User: A proline in a loop of the target sits amid the site covered by this 87-residue minibinder. The target is the tRNA (N6-threonylcarbamoyladenosine(37)-N6)-methyltransferase TrmO from Thermotogota, or possibly one domain of it.

Target: MNIQYKPIGIVHSPYVEKSQAPRQGVLNEKHEFVIEVFQDFSEGLDGIEQYDYLIVLCHFHQSQFKGLKIFPHGSSEKRGVFATRSPNHPNPIAFSVAKLIRREGNSLIVKCMDAINGTPVLDIKPYIPSLDSKP

Starting binder: SKVEAETKALNKADQRFINRQIREAERLLARLKRRQINHDQAQAQNLAIYQRYLAKATPEAQDVVMDAYILFVRKIPAVVREQRAQQ

Backbone model:
Amino acid sequence: MNIQYKPIGIVHSPYVEKSQAPRQGVLNEKHEFVIEVFQDFSEGLDGIEQYDYLIVLCHFHQSQFKGLKIFPHGSSEKRGVFATRSPNHPNPIAFSVAKLIRREGNSLIVKCMDAINGTPVLDIKPYIPSLDSKP
Amino acid sequence: SKVEAETKALNKADQRFINRQIREAERLLARLKRRQINHDQAQAQNLAIYQRYLAKATPEAQDVVMDAYILFVRKIPAVVREQRAQQ
Repeated sequence: MNIQYKPIGIVHSPYVEKSQAPRQGVLNEKHEFVIEVFQDFSEGLDGIEQYDYLIVLCHFHQSQFKGLKIFPHGSSEKRGVFATRSPNHPNPIAFSVAKLIRREGNSLIVKCMDAINGTPVLDIKPYIPSLDSKP
Repeated sequence: SKVEAETKALNKADQRFINRQIREAERLLARLKRRQINHDQAQAQNLAIYQRYLAKATPEAQDVVMDAYILFVRKIPAVVREQRAQQ
């Protein structure tokens, strides 16, 4: 089985390198990011403005997979990667819940991301609390 | 505007520094409007301006440098949309 994805857009971020980004993207309401969706996918944005929050799936294009167990930050015990949100995954997919501020054509202006500049976007979904928020 | 308000809150040296960044980005945007560069070239050049200014910014100016970068990231696609509407 061979799985192939194509990017639908790119993240423009004020953080060029990982060390510049805040550790907690969900808390970063200070700066805006721009998700620029490629023209070929522009019609897929119809109706997106009705949502306050978006799930954004990205490719960690600078990630290097180092194995299925890691030391979480500040821990002396290894944990399996699927029990973490580390980029160290066999398929390095980033999951962000971004606050949609406005749409300008093919550009989505958002907050609450920690992606570095140039991060490829794989997919965008609405965040729907009744489906996505579990007690 | 947010960038204008943030710039006025800085000391005069930092205000001049931010204004230089904005002037470089405006010249870049003018080249895009004249079709001397394309969308991808404009975004790359805006990023290069940003990296130079961020590297030299005082801690107090860094957030404003970032906001100015994003402002022009937004303006670049807007110019291209306008150009397409005129064809």

How is a swap judged?

Model: Each trial is compared with the parent, the best design so far. All structures and binding outcomes here come from computation, not measurement.

User: What does p.Arg74Glu do?

Model: Binder Arg74, in helix 4, forms a salt bridge with target Glu104, rests against Ile109 and lies near the like-charged Arg102. The swap ranks far worse. No reliable placement of the binder emerges, so its contacts are unknown, but repulsion between the new carboxylate and Glu104 is a plausible cause.

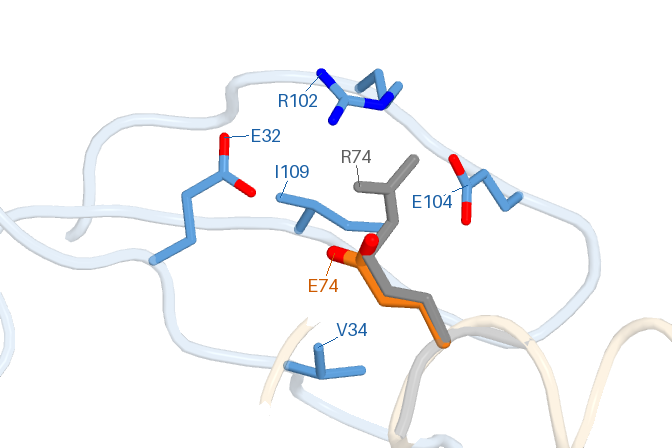
The p.Arg74Glu swap, overlaid on the parent's pose, with the old side chain gray, the new one orange, and target Glu32, Val34, Arg102, Glu104 and Ile109 blue. The close-ups each come from a single predicted structure, whose polar contacts are dashed; the description keeps to bonds found in a majority of the models.

User: And p.Val73Ile?

Model: Binder Val73, also in helix 4, nestles against target His12 and Val34. Computed binding goes down. Isoleucine keeps both partners, but binder His39 loses its hydrogen bond to target Glu36. The extra carbon may crowd a snug spot.

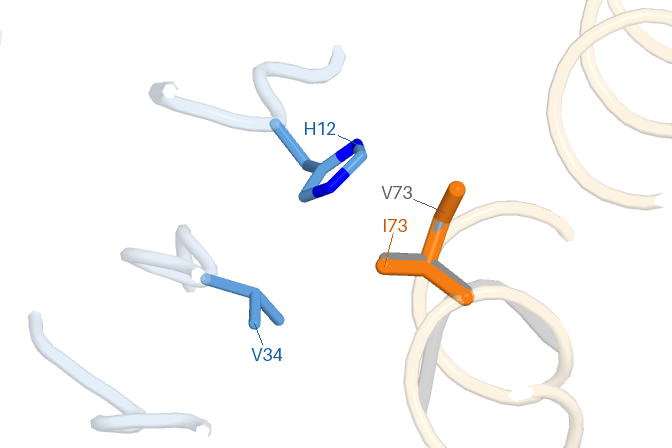
The p.Val73Ile swap beside target His12 and Val34.

User: What about p.Tyr50His?

Model: From helix 3, binder Tyr50 contacts target Pro14 and Val16 and hydrogen-bonds to the proline's backbone. The swap is predicted to be beneficial, and this design becomes the parent. Histidine keeps the bond and the packing at Pro14 but leaves Val16. Elsewhere, binder Leu47 meets target Asn117, and binder Asp40 approaches the like-charged target Glu36, which loses its bond to binder His39. A smaller ring may settle more easily against the loop.

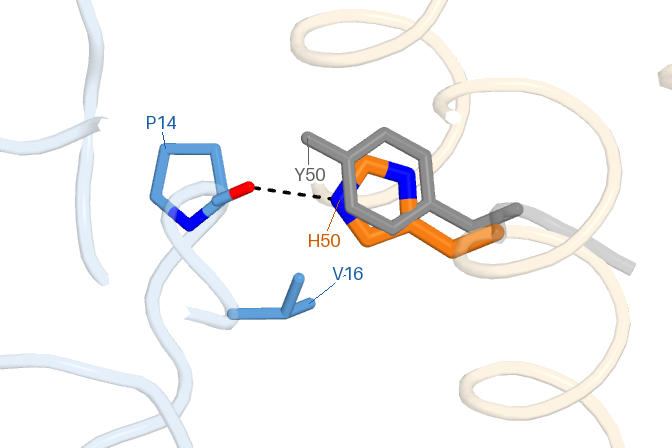
The p.Tyr50His swap with target Pro14 and Val16.

User: How does p.Arg81Ala fare?

Model: Binder Arg81, in helix 4, hydrogen-bonds to the backbone of target Glu104 and lies against Gly105. The swap is predicted to be neutral, so the parent stays. Alanine makes no lasting contact with the target, suggesting that the arginine's interactions add little.

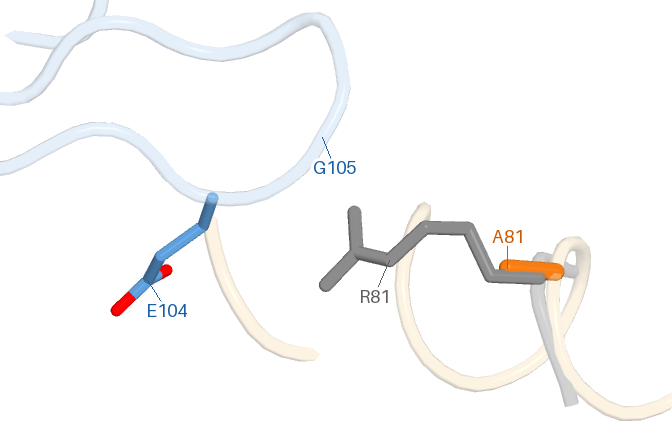
The p.Arg81Ala swap near target Glu104 and Gly105.

User: What happens with p.Tyr69Phe?

Model: Binder Tyr69, in helix 4, covers target Ser13 and Pro14 and hydrogen-bonds to Asn117. Computed binding holds level, and the swap is not kept. Phenylalanine preserves the packing without the bond, so the hydroxyl appears dispensable.

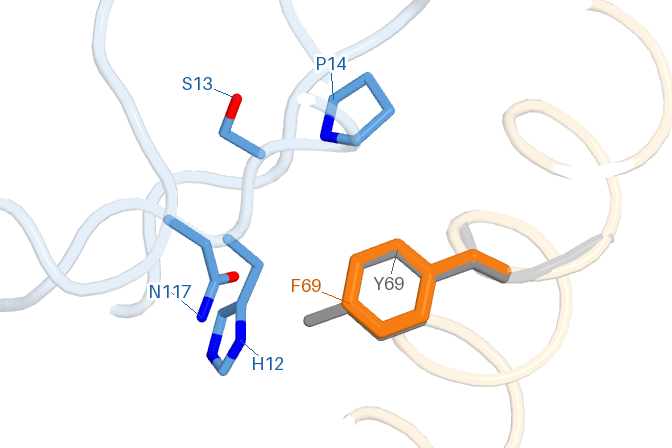
The p.Tyr69Phe swap among target His12, Ser13, Pro14 and Asn117.

User: And p.Gln43His?

Model: Binder Gln43, in helix 3, leans on target His12. This trial ranks about the same, and glutamine stays. Histidine also meets His12, while binder Asp40 moves off target Glu36 and binder Leu47 off target Asn117. Either polar side chain seems adequate.

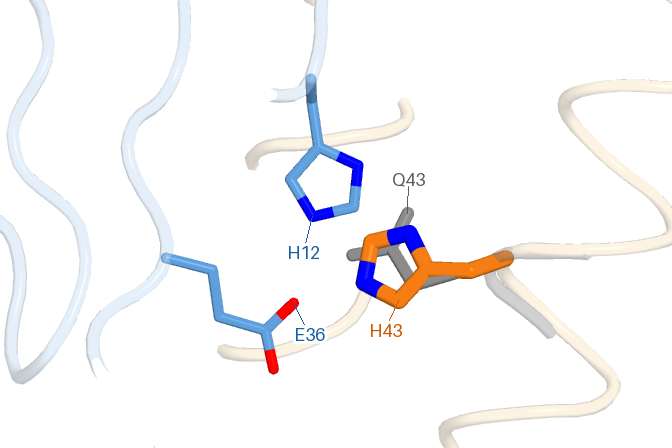
The p.Gln43His swap with target His12 and Glu36.

User: What does p.Arg74Ile give?

Model: Binder Arg74 still pairs with target Glu104, beside Arg102 and Ile109. The swap is expected neither to help nor to hurt, and is not carried forward. Isoleucine packs against target Val34, Glu104 and Ile109. Binder His39 and Gln43 gain hydrogen bonds to target Glu36, while binder Asp67 and Arg81 lose theirs to target His31 and Glu104. The salt bridge thus looks replaceable, which points to the added negative charge as the earlier problem with glutamate.

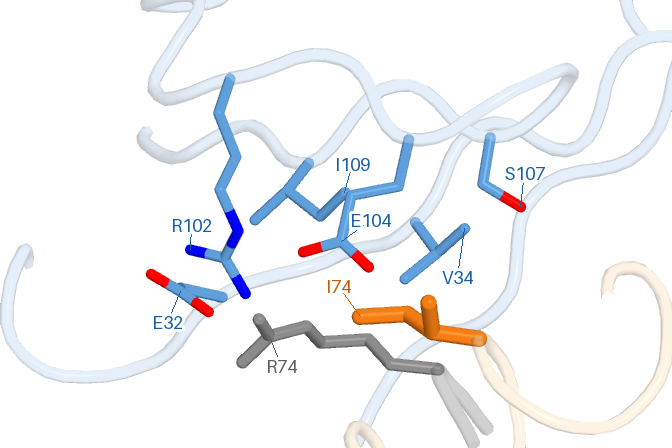
The p.Arg74Ile swap among target Val34, Arg102, Glu104 and Ile109.

User: What about p.Pro77Leu?

Model: Binder Pro77, in helix 4, only grazes target Ser107. The swap is computed to be favorable and joins His50 in the parent. Leucine rests on target Glu36, binder Ile70 reaches target Ser13, and binder Arg81 adds packing against target Glu104 and a hydrogen bond to Ser107. Binder Asp40 and Leu47 part from target Glu36 and Asn117, respectively. Leucine's longer reach may be responsible, as may a more regular helix, since proline lacks a backbone hydrogen-bond donor.

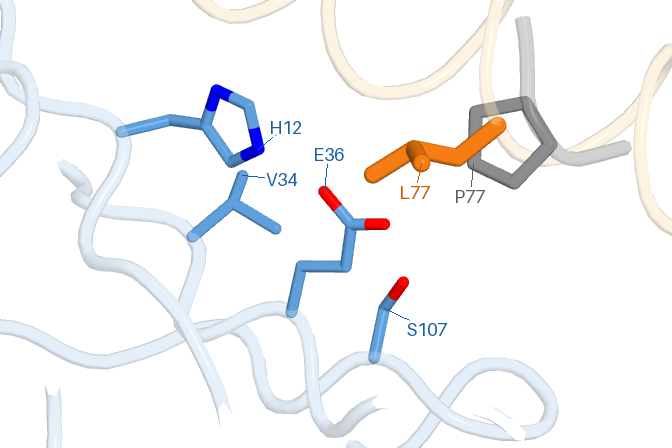
The p.Pro77Leu swap with target His12, Val34, Glu36 and Ser107.

User: How does p.His39Tyr compare?

Model: In this parent, binder His39 of helix 3 just brushes target Glu36. Computed binding is essentially unchanged, so histidine remains. Tyrosine lies against Glu36 and hydrogen-bonds to it, but that may merely repay the cost of displacing water from the carboxylate.

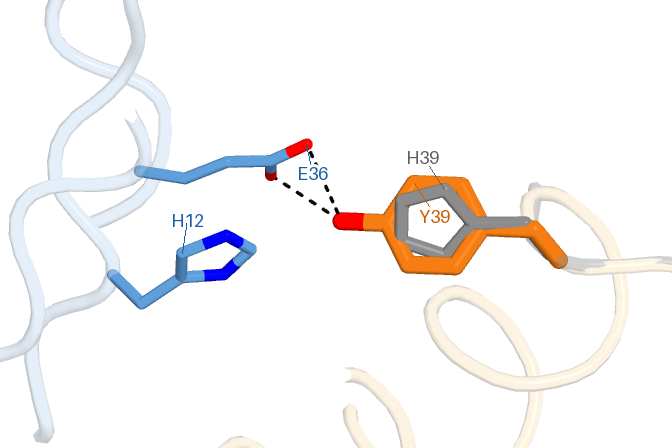
The p.His39Tyr swap near target His12 and Glu36.

User: And p.His50Ile?

Model: Binder His50 sits against target Pro14 and hydrogen-bonds to its backbone. The variant ranks level with the parent and is set aside. Isoleucine contacts target Val16 instead. Binder Leu47 and Tyr69 also reach Val16, while binder Gln51 leaves it. The backbone bond seems unnecessary when the packing can rearrange, and histidine and isoleucine may share the advantage of being smaller than tyrosine.

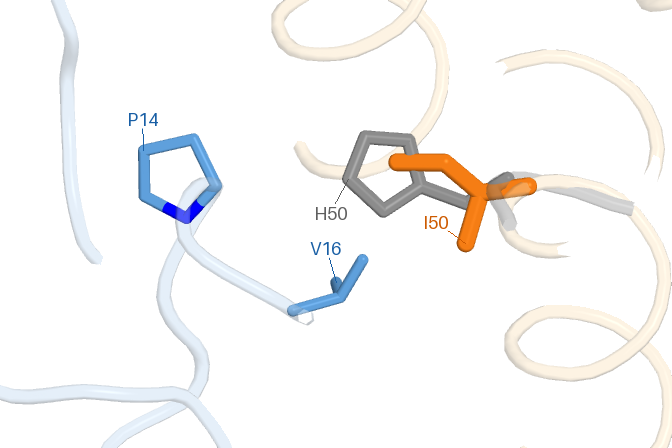
The p.His50Ile swap beside target Pro14 and Val16.

User: What comes of p.Val73Leu?

Model: Binder Val73 still touches target His12 and Val34. This swap is predicted to be deleterious. Leucine retains only His12, and binder Gln43, Ile70 and Leu77 lose their respective contacts with target His12, Ser13 and Glu36. As with isoleucine, the extra bulk probably pushes neighboring residues off the surface.

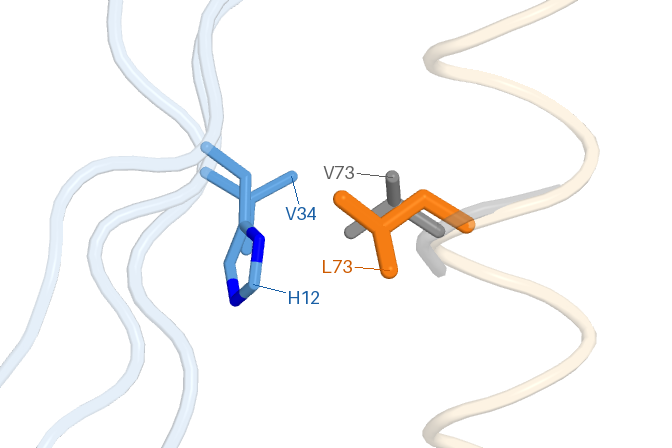
The p.Val73Leu swap with target His12 and Val34.

User: What about p.Gln43Asn?

Model: Binder Gln43 lies against target His12. The prediction is neutral, and the parent stands. The shorter asparagine hardly reaches His12, implying that this contact contributes little.

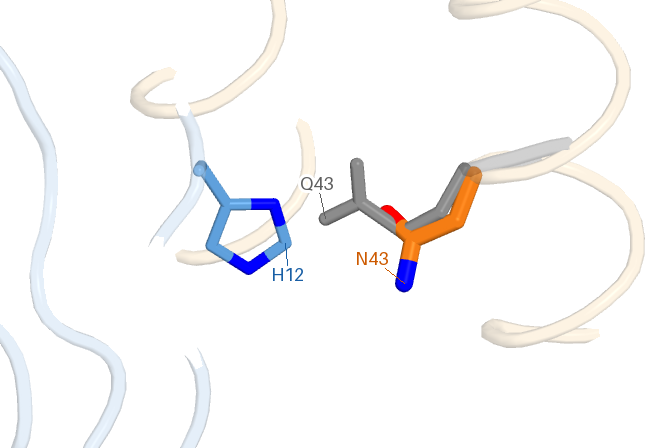
The p.Gln43Asn swap next to target His12.

User: And p.Tyr69Glu?

Model: The ring of binder Tyr69 lies over target Ser13 and Pro14, with its hydroxyl bonded to Asn117. The swap is expected to hurt. Glutamate only skims Ser13 and Pro14. Since phenylalanine is tolerated, the likely cost is losing the ring's packing, perhaps along with placing a charge against the proline.

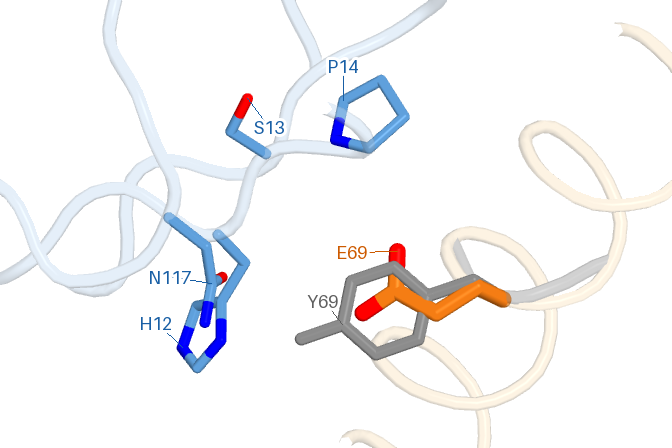
The p.Tyr69Glu swap among target His12, Ser13, Pro14 and Asn117.

User: How does p.Leu54Arg do?

Model: Binder Leu54, in helix 3, makes glancing contact with target Pro14 and Gln20. Computed binding stays about where it is, and leucine is retained. Arginine brushes the same residues and Tyr15, so the position is probably too peripheral to matter much.

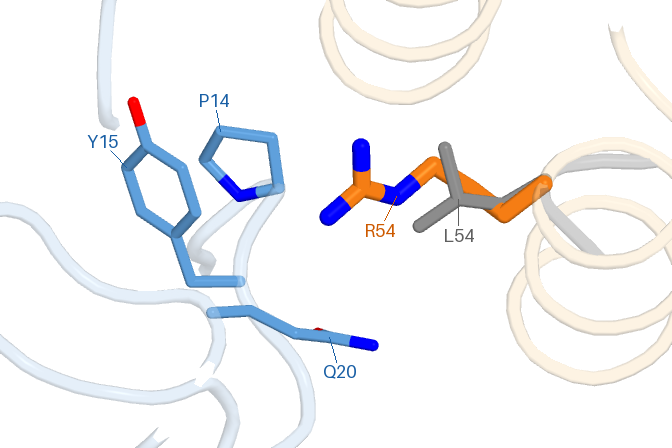
The p.Leu54Arg swap near target Pro14, Tyr15 and Gln20.

User: What does p.Gln51Glu change?

Model: Binder Gln51, in helix 3, rests on target Val16. The trial ranks alongside the parent, which stays. Glutamate scarcely meets Val16, suggesting another expendable contact.

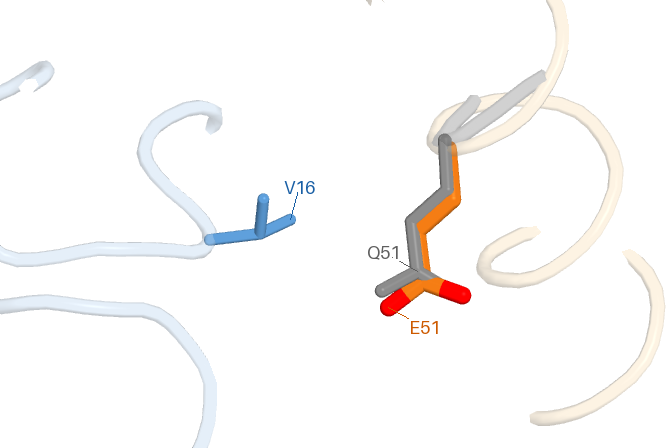
The p.Gln51Glu swap beside target Val16.

User: And p.Arg81Gln?

Model: Binder Arg81 now contacts target Glu104 and Gly105, with hydrogen bonds to the Glu104 backbone and to Ser107. The swap is predicted to be neutral and is not adopted. Glutamine lies against target Gly105 and Asn106 and bonds to the latter's backbone. Together with the alanine trial, this suggests a permissive position.

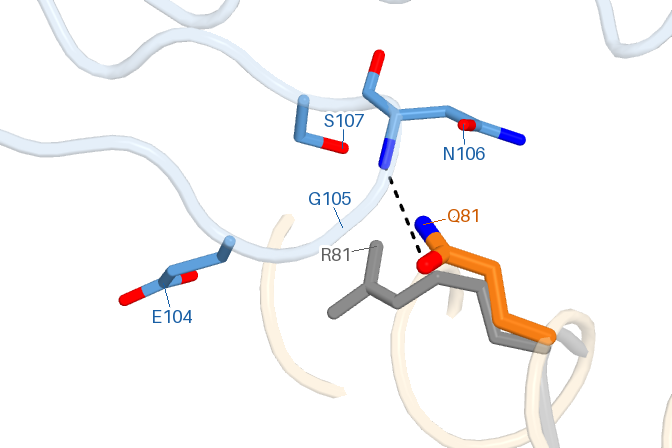
The p.Arg81Gln swap with target Glu104, Gly105, Asn106 and Ser107.

User: Which design is best overall?

Model: The one carrying p.Tyr50His/p.Pro77Leu ranks far better than the start, and its interface is predicted with confidence.

Final binder: SKVEAETKALNKADQRFINRQIREAERLLARLKRRQINHDQAQAQNLAIHQRYLAKATPEAQDVVMDAYILFVRKILAVVREQRAQQ

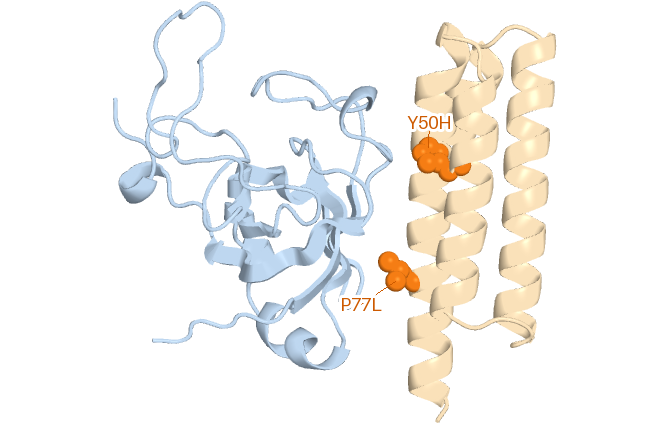
The whole final complex, with the target pale blue, the binder pale orange and the side chains from p.Tyr50His/p.Pro77Leu as orange spheres.

User: What does this target want from a binder?

Model: The predictions favor close packing around the target's Pro14 loop and the adjoining strand residues His12, Val34 and Glu36, supplied mostly by binder helix 4. On the binder, they favor an aromatic ring at position 69, a compact valine at 73, leucine over proline at 77, and histidine or isoleucine over tyrosine at 50. Position 74 takes either arginine or isoleucine.

Binder Met66 and Ile70 also cover target Pro14, binder Asp63 pairs with target Lys30, and binder Asp63 and Asp67 hydrogen-bond to target His31, though no trial tests their importance. Binder positions 39, 43, 51, 54 and 81 tolerate the swaps tried, and an added hydrogen bond need not raise computed binding. The predictions argue against enlarging Val73, trading the ring at 69 for a carboxylate and, above all, placing a negative charge at 74, opposite target Glu104.